# Nanobody mutations against a DUF3168 domain-containing protein

The target is a DUF3168 domain-containing protein from Paenibacillaceae.

Target sequence: MNKVISLRIALRTLLGAVHSRVFYEIAPEDAEYPLGSFLLSNSYDDGTMENFVLEVDGWDSPEDGDTTALETLMDAFDKAIHKQVIRTNGMAFIIYRENRLPLDDPDKRLRGRRIIYQVRTFGGG

Starting nanobody, numbered sequentially along the chain: QVQLQESGGGLVQAGGSLRLSCAASGSISSDDDVTWYRQAPGKQREWVATMTRFDIEIYASSVEGRFTLSRDNAKNTVYLQMNSLKPEDTAVYYCNLKTRRGEYWGQGTQVTVSS

Predicted complex (target, then binder):
Amino acid sequence: MNKVISLRIALRTLLGAVHSRVFYEIAPEDAEYPLGSFLLSNSYDDGTMENFVLEVDGWDSPEDGDTTALETLMDAFDKAIHKQVIRTNGMAFIIYRENRLPLDDPDKRLRGRRIIYQVRTFGGG
Amino acid sequence: QVQLQESGGGLVQAGGSLRLSCAASGSISSDDDVTWYRQAPGKQREWVATMTRFDIEIYASSVEGRFTLSRDNAKNTVYLQMNSLKPEDTAVYYCNLKTRRGEYWGQGTQVTVSS
Repeated sequence: MNKVISLRIALRTLLGAVHSRVFYEIAPEDAEYPLGSFLLSNSYDDGTMENFVLEVDGWDSPEDGDTTALETLMDAFDKAIHKQVIRTNGMAFIIYRENRLPLDDPDKRLRGRRIIYQVRTFGGG
Repeated sequence: QVQLQESGGGLVQAGGSLRLSCAASGSISSDDDVTWYRQAPGKQREWVATMTRFDIEIYASSVEGRFTLSRDNAKNTVYLQMNSLKPEDTAVYYCNLKTRRGEYWGQGTQVTVSS
């Protein structure tokens, strides 16, 4: 099985246990807020292992601008995957948080957050 | 500039034990990864075990349950305790340190397991 596919499946399982509306890359247009998405947005080989960049996004549209629910969701996602070891198909993946940032949208009612992770790979070939 | 020195290799009978050491010339941070690799003649280098950031330990399935990582921060040293050794564990074992500033390798220590 392709290591990227195996990793995506495992990530969907971990994040989906936190929140039911979690999608790879792009949420459907009719998805309700709050929602999450994730993307393996880059990879590189550092001479010993292949590393990935994982982006985990959350979006909400709070009527009063209160981001408490969104921040709580992002914290729950982070607790589910930061320092997590995923073992699949003879490989191990370790996930570290690198960065957090807000996401802008032209619709000022939307609130977005991104957590960026490094994913390190061991095993396999 | 960090220098790594592996030690503790040798000849041992199957079922025996060895403890490898990886001593660094500078501090090993809790944010650094220390990894053991091994390479047998004519084979590709194989990942063995990693002590990752926050002292999380990960082992290849071929060694899990038999090998154990540990650390002595006062000596800037990471250890690999190898128990229940098998002939297929015969290899040169290398220590690798990955930091924010760079990646460093030791020169290796030979482990030979006789049947």

All structures and binding outcomes here are computer predictions, not measurements.

## Mutant 1: I56M/I58M

Problem: Does I56M/I58M make the predicted binding better or worse?

Solution: Worse, so the starting design stays. In CDR2, binder I58 rests against target V85 and I94, while I56 only grazes target K83 and V85. The mutant has no reliable pose. Flexible methionines may fit this hydrophobic patch less snugly, though neither can be blamed alone.

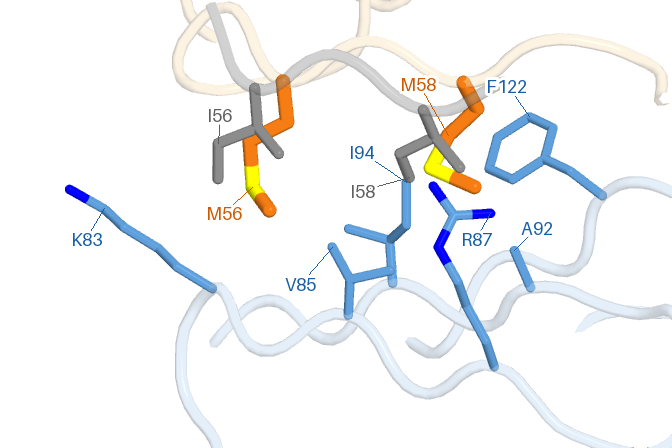
I56M/I58M near target K83, V85 and I94, with old side chains gray, new ones orange and target residues blue. These views use one predicted model apiece and draw its polar contacts as dashes; some don't hold up in repeat predictions, and the text doesn't count them.

## Mutant 2: K98Q/E103Q

Problem: What does K98Q/E103Q do to predicted affinity?

Solution: It raises it, giving a new running best. In CDR3, binder K98 forms a salt bridge with target D46 but lies near the positive target R120, and binder E103 lies near the negative D46. Q98 still leans on R120, and Q103 hydrogen-bonds to D46. Removing two repulsions plausibly outweighs the lost salt bridge, even though binder R53 now approaches R120.

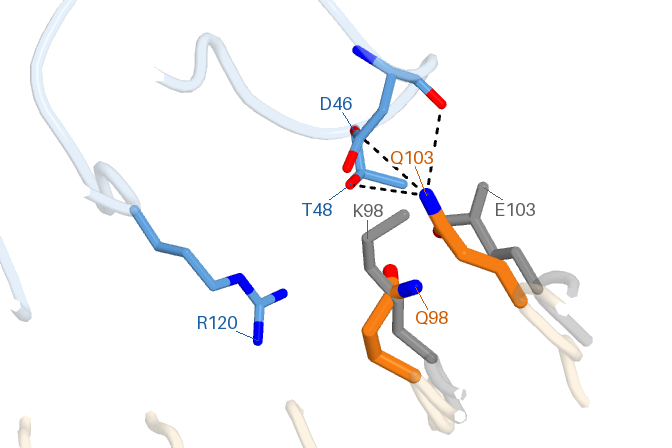
K98Q/E103Q with target D46, T48 and R120.

## Mutant 3: T52A/Y59P

Problem: Is T52A/Y59P a weaker or stronger partner in the model?

Solution: Stronger, and both CDR2 mutations are kept. Binder A52 only brushes target I94, which T52 presses against, and P59 preserves the backbone hydrogen bond to target R87. The gain may be indirect: binder R53 trades its repulsion with target R120 for a salt bridge to target E98 and a backbone hydrogen bond to Y96. Binder Q103 loses one bond to target D46.

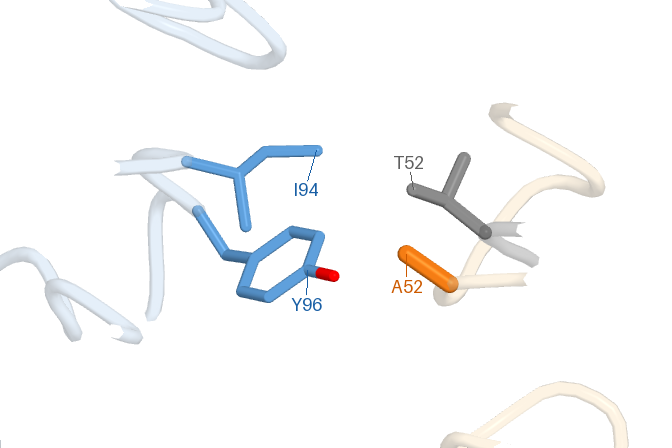
T52A with target I94 and Y96.

## Mutant 4: D31E/R53F

Problem: Would D31E/R53F be expected to bind better or worse than the running best?

Solution: Far worse, and it is dropped. Binder D31, in CDR1, has no lasting target contact, whereas R53 engages target Y96 and E98. Phenylalanine cannot form the salt bridge, which may matter in this version of the loop, but the mutant has no dependable pose to inspect.

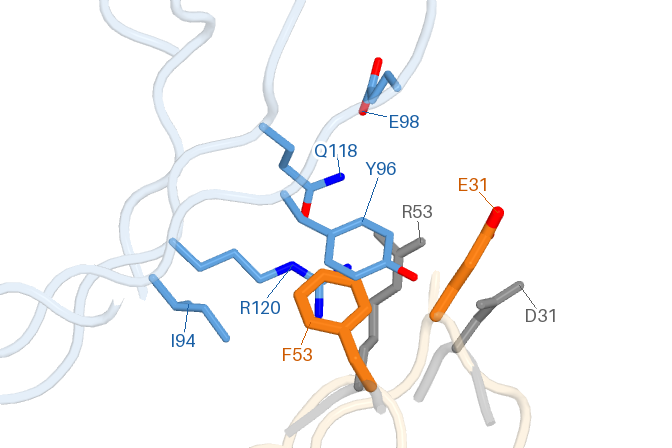
D31E/R53F with target I94, Y96 and E98.

## Mutant 5: D31E/R53F/I56M

Problem: After D31E/R53F/I56M, how well is the nanobody predicted to bind?

Solution: Far less well, so the running best stays. This adds a change at binder I56, which now lies against target K83 and I94, to the previous pair. Methionine brings no rescue, and the model again fails to settle on a pose.

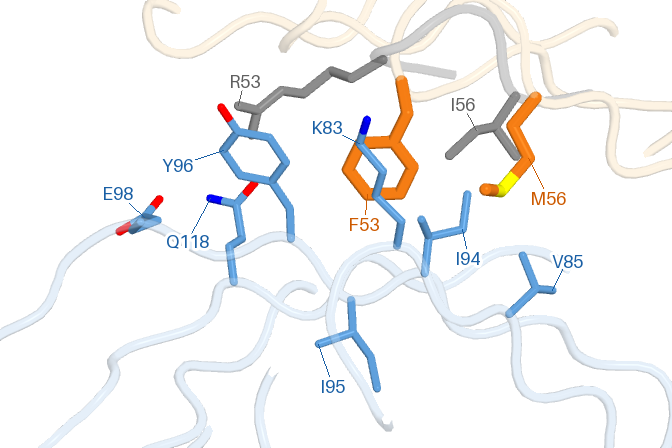
R53F/I56M with target K83, V85, I94 and Y96.

## Mutant 6: D31E/I56M

Problem: Which has the tighter computed binding, D31E/I56M or the running best?

Solution: The running best. Binder E31 finds no steady partner, M56 touches target K83 and I94 as isoleucine does, and binder I58 loses contact with target F122. The setback is smaller than in mutant 5, which differs only by R53F, so that mutation appears costly in this background.

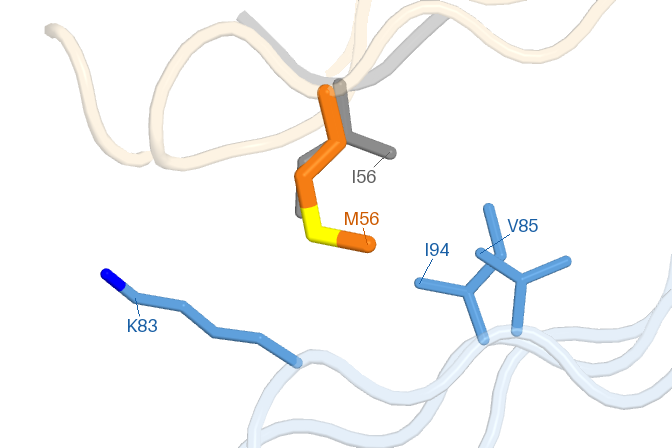
I56M with target K83, V85 and I94.

## Mutant 7: D31E/F54D

Problem: Does D31E/F54D improve or impair modelled binding?

Solution: It improves it and becomes the running best. Binder F54, in CDR2, lies against target H82, K83 and Y96, while D54 forms a salt bridge with K83. E31 still makes no steady contact, so the new charge pair is the likelier cause, although it is not tested alone.

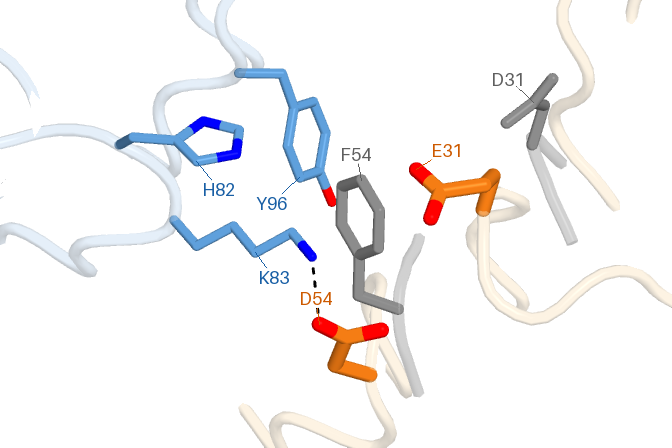
D31E/F54D with target H82, K83 and Y96.

## Mutant 8: R53F/I56M

Problem: What does R53F/I56M now do to predicted affinity?

Solution: It raises it, and both mutations are carried forward. Where binder R53 engages target Y96, F53 spreads across K83, V85, I94 and Y96, a largely nonpolar surface suited to a ring. M56 shifts to target V85, and binder E31 gains contacts with target K83, Y96 and R120. Binder D54 loses its salt bridge, and Q103 its remaining bond to target D46.

This sequence differs from mutant 5 only by F54D, so the same mutations fare very differently depending on a neighbor. Perhaps adjacent phenylalanines compete for the same surface.

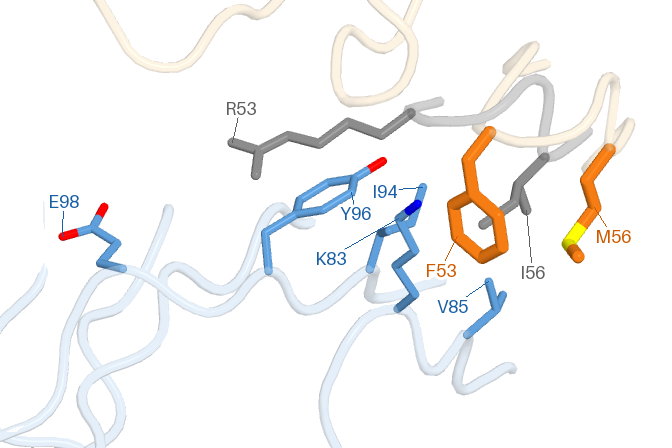
R53F/I56M with target K83, V85, I94 and Y96.

## Mutant 9: E31S/F53E

Problem: Is E31S/F53E predicted to be a weaker or stronger partner?

Solution: Much weaker, with no trustworthy pose, and it is discarded. Serine lacks the reach of binder E31 toward target K83 and Y96. Glutamate replaces the F53 ring with a charge beside target V85 and I94. Either change could contribute.

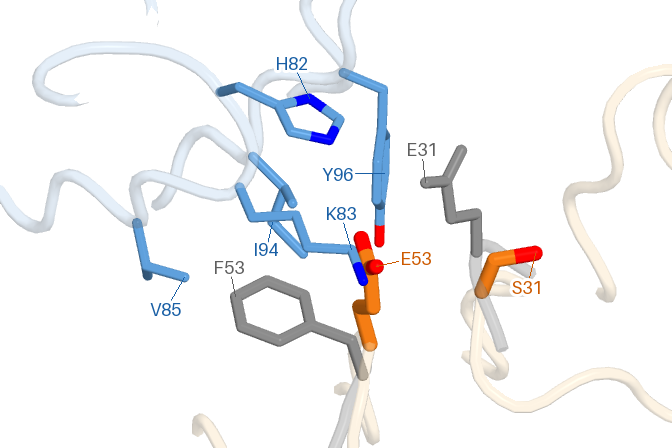
E31S/F53E laid onto the earlier design's pose, with target K83, V85, I94 and Y96.

## Mutant 10: D32H/F53V

Problem: Would D32H/F53V bind better or worse than the running best in the model?

Solution: Far worse, with no settled pose, so nothing is kept. Valine is hydrophobic but probably too small to cover the target surface under binder F53. Binder D32 only skims target R120, yet losing its negative charge may also matter.

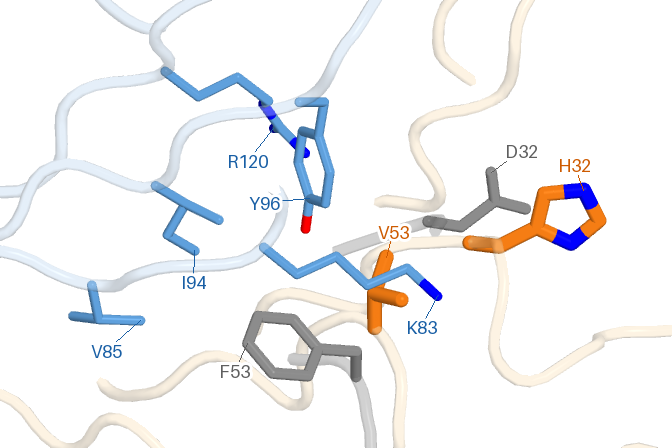
D32H/F53V with target V85, I94, Y96 and R120.

## Mutant 11: F53E/I58F

Problem: After F53E/I58F, how good is the expected binding?

Solution: Far poorer, and the running best stands. Binder position 53 again loses its ring, while a bulky one replaces I58 against target V85, R87 and I94. No reliable pose emerges. Since F53E also occurs in mutant 9, this says little about F58 itself.

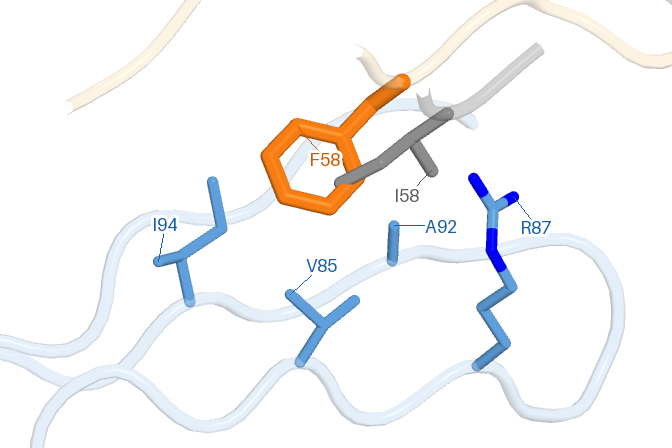
I58F with target V85, R87, A92 and I94.

## Mutant 12: I58L/T99R/R100Q

Problem: Which is predicted to bind more tightly, I58L/T99R/R100Q or the running best?

Solution: The mutant, which becomes the running best. Binder L58 keeps target V85 and I94 but leaves R87. In CDR3, R99 is as marginal as T99, while Q100 retains the hydrogen bond to the target R97 backbone and adds contact with E98. Binder D33 also reaches target F122, and Q103 bonds to target Y44. These added contacts may explain the gain, but no single mutation can be credited.

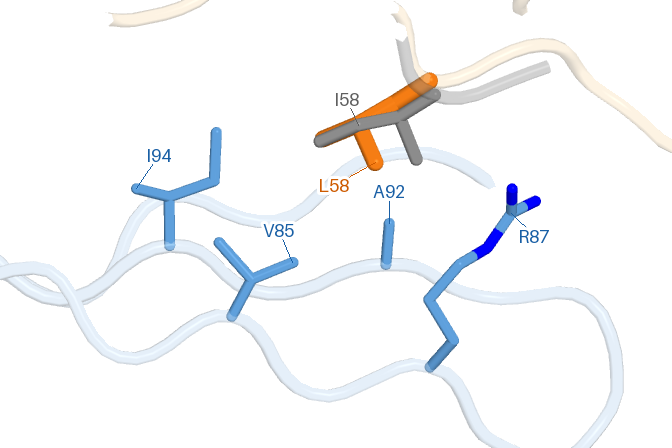
I58L with target V85, R87, A92 and I94.

## Mutant 13: F53W/Q100K

Problem: Does F53W/Q100K make the computed binding better or worse?

Solution: Far worse, and it is set aside. Binder W53 holds none of the target contacts of F53, suggesting that the larger ring does not fit. K100 loses the hydrogen bond to the target R97 backbone and only grazes the area.

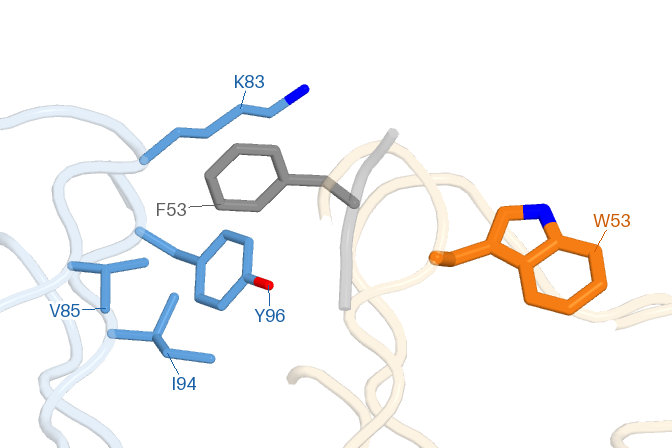
F53W with target K83, V85, I94 and Y96.

## Mutant 14: E31L/L58N

Problem: What does E31L/L58N do to modelled affinity?

Solution: It reduces it greatly, leaving no dependable pose, so neither mutation stays. Binder position 31 loses its negative charge near target K83, and position 58 turns polar against target V85 and I94. Both are plausible mismatches.

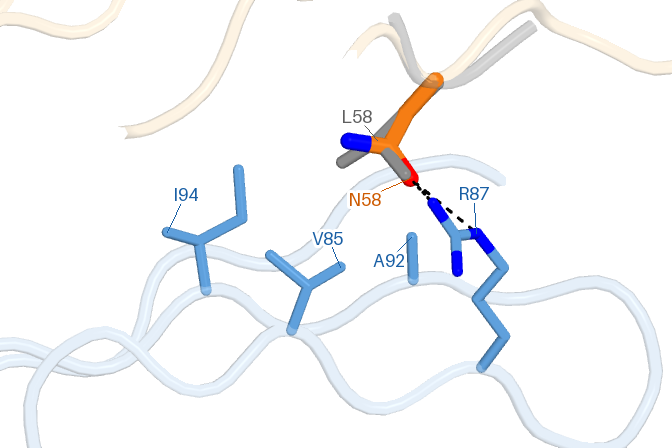
L58N with target V85, R87, A92 and I94.

## Mutant 15: D32P/T50M

Problem: Is D32P/T50M a weaker or stronger predicted partner?

Solution: Much weaker, and it is dropped. Binder T50, in CDR2, sits against target F122, where methionine may be too long. Proline could distort CDR1 and removes the D32 charge near target R120. With no reliable pose, both explanations are tentative.

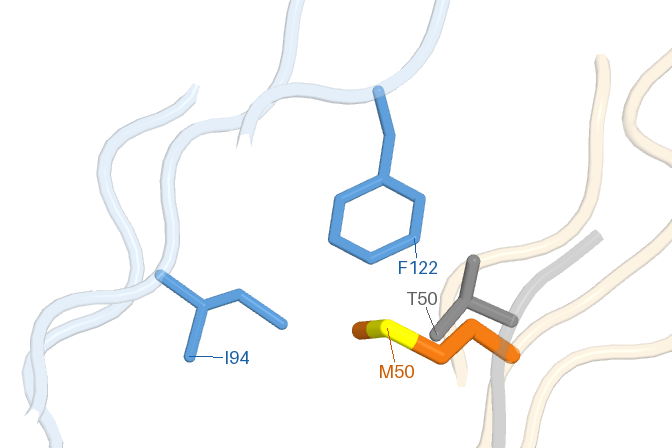
T50M with target I94 and F122.

## Mutant 16: P59I/R99I/Q100H

Problem: Would P59I/R99I/Q100H be expected to bind better or worse than the running best?

Solution: Worse, so it is not kept. Binder I59 loses the backbone hydrogen bond to target R87, H100 trades target R97 and E98 for Y96, and position 99 remains peripheral. Other contacts shift, including a new bond from binder E31 to target H82, but apparently do not compensate for the two lost hydrogen bonds.

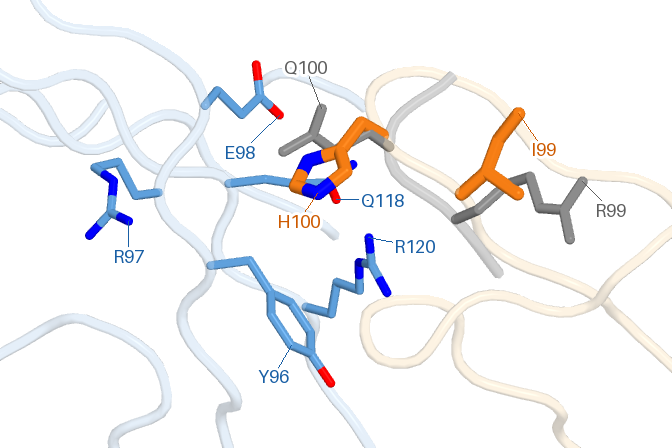
R99I/Q100H with target Y96, R97, E98 and R120.

## Mutant 17: D33Y/Q98Y

Problem: After D33Y/Q98Y, how well does the nanobody bind in the model?

Solution: Less well, and the running best remains. Binder Y33 touches target I94, R120 and F122 but gives up the D33 salt bridge to R120 and hydrogen bond to Y96. Binder Y98 bonds to target Y44 and Q118 instead of N51 and R120, and binder E31 also loses its bond to R120. The new ring contacts seem not to replace this polar network.

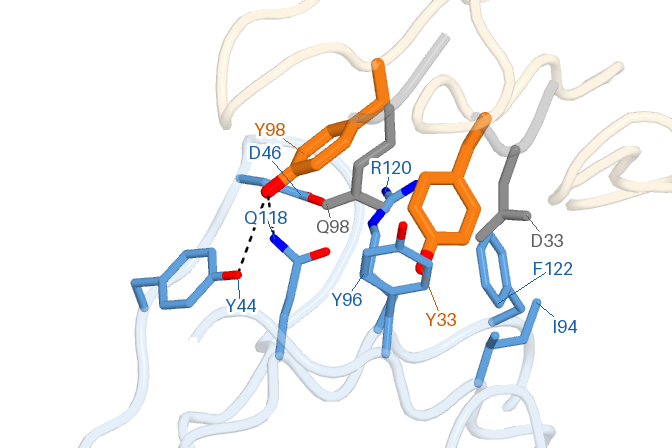
D33Y/Q98Y with target Y44, Y96, Q118, R120 and F122.

## Mutant 18: D32H/D33Q

Problem: Which has the tighter predicted binding, D32H/D33Q or the running best?

Solution: The running best, by a wide margin. Binder CDR1 loses two negative charges near target R120, including the salt-bridging D33, and no convincing pose remains. This again suggests that R120 favors an acidic partner.

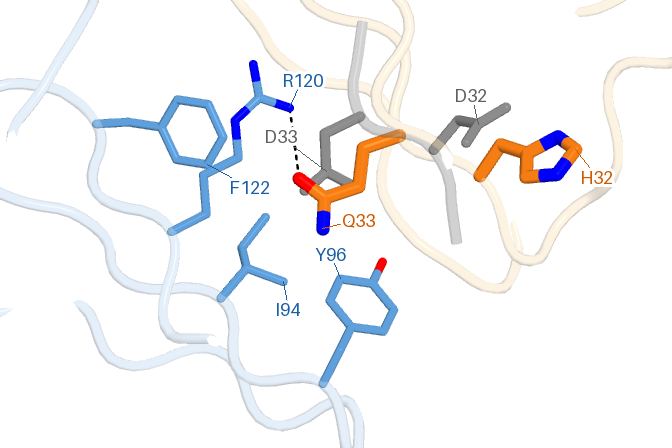
D32H/D33Q with target Y96, R120 and F122.

## The overall best

Mutant 12 is the best design, with a confidently modelled interface and far better predicted binding than the start. It carries D31E/T52A/R53F/F54D/I56M/I58L/Y59P/K98Q/T99R/R100Q/E103Q.

Final sequence: QVQLQESGGGLVQAGGSLRLSCAASGSISSEDDVTWYRQAPGKQREWVATMAFDDMELPASSVEGRFTLSRDNAKNTVYLQMNSLKPEDTAVYYCNLQRQRGQYWGQGTQVTVSS

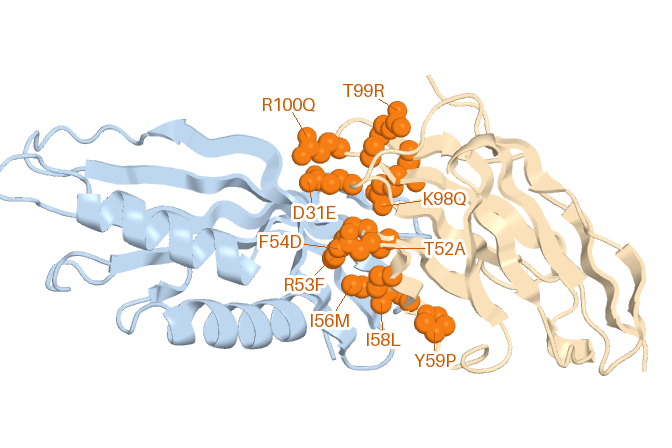
The final complex, with the target pale blue, the binder pale orange and side chains that differ from the start as orange spheres.

## What this target wants from a binder

The predictions favor nonpolar cover for target V85, I94 and Y96: phenylalanine at binder position 53, provided 54 is aspartate rather than phenylalanine, with leucine at 58 and methionine at 56 alongside. Binder T35, W47 and T50 meet target F122, while framework Y37 and W105 cover target T48 and M49.

Around this core, they favor acidic binder residues at 31 and 33, near target K83 and R120, and neutral hydrogen-bonding glutamines at 98, 100 and 103. Binder P59 keeps a backbone bond to target R87.

They disfavor like charges facing each other at binder 98 and 103, replacing F53 with glutamate, valine or tryptophan, a polar residue at 58, and removing the CDR1 acids. These mutations all come in combinations, so each preference is an inference rather than an isolated effect.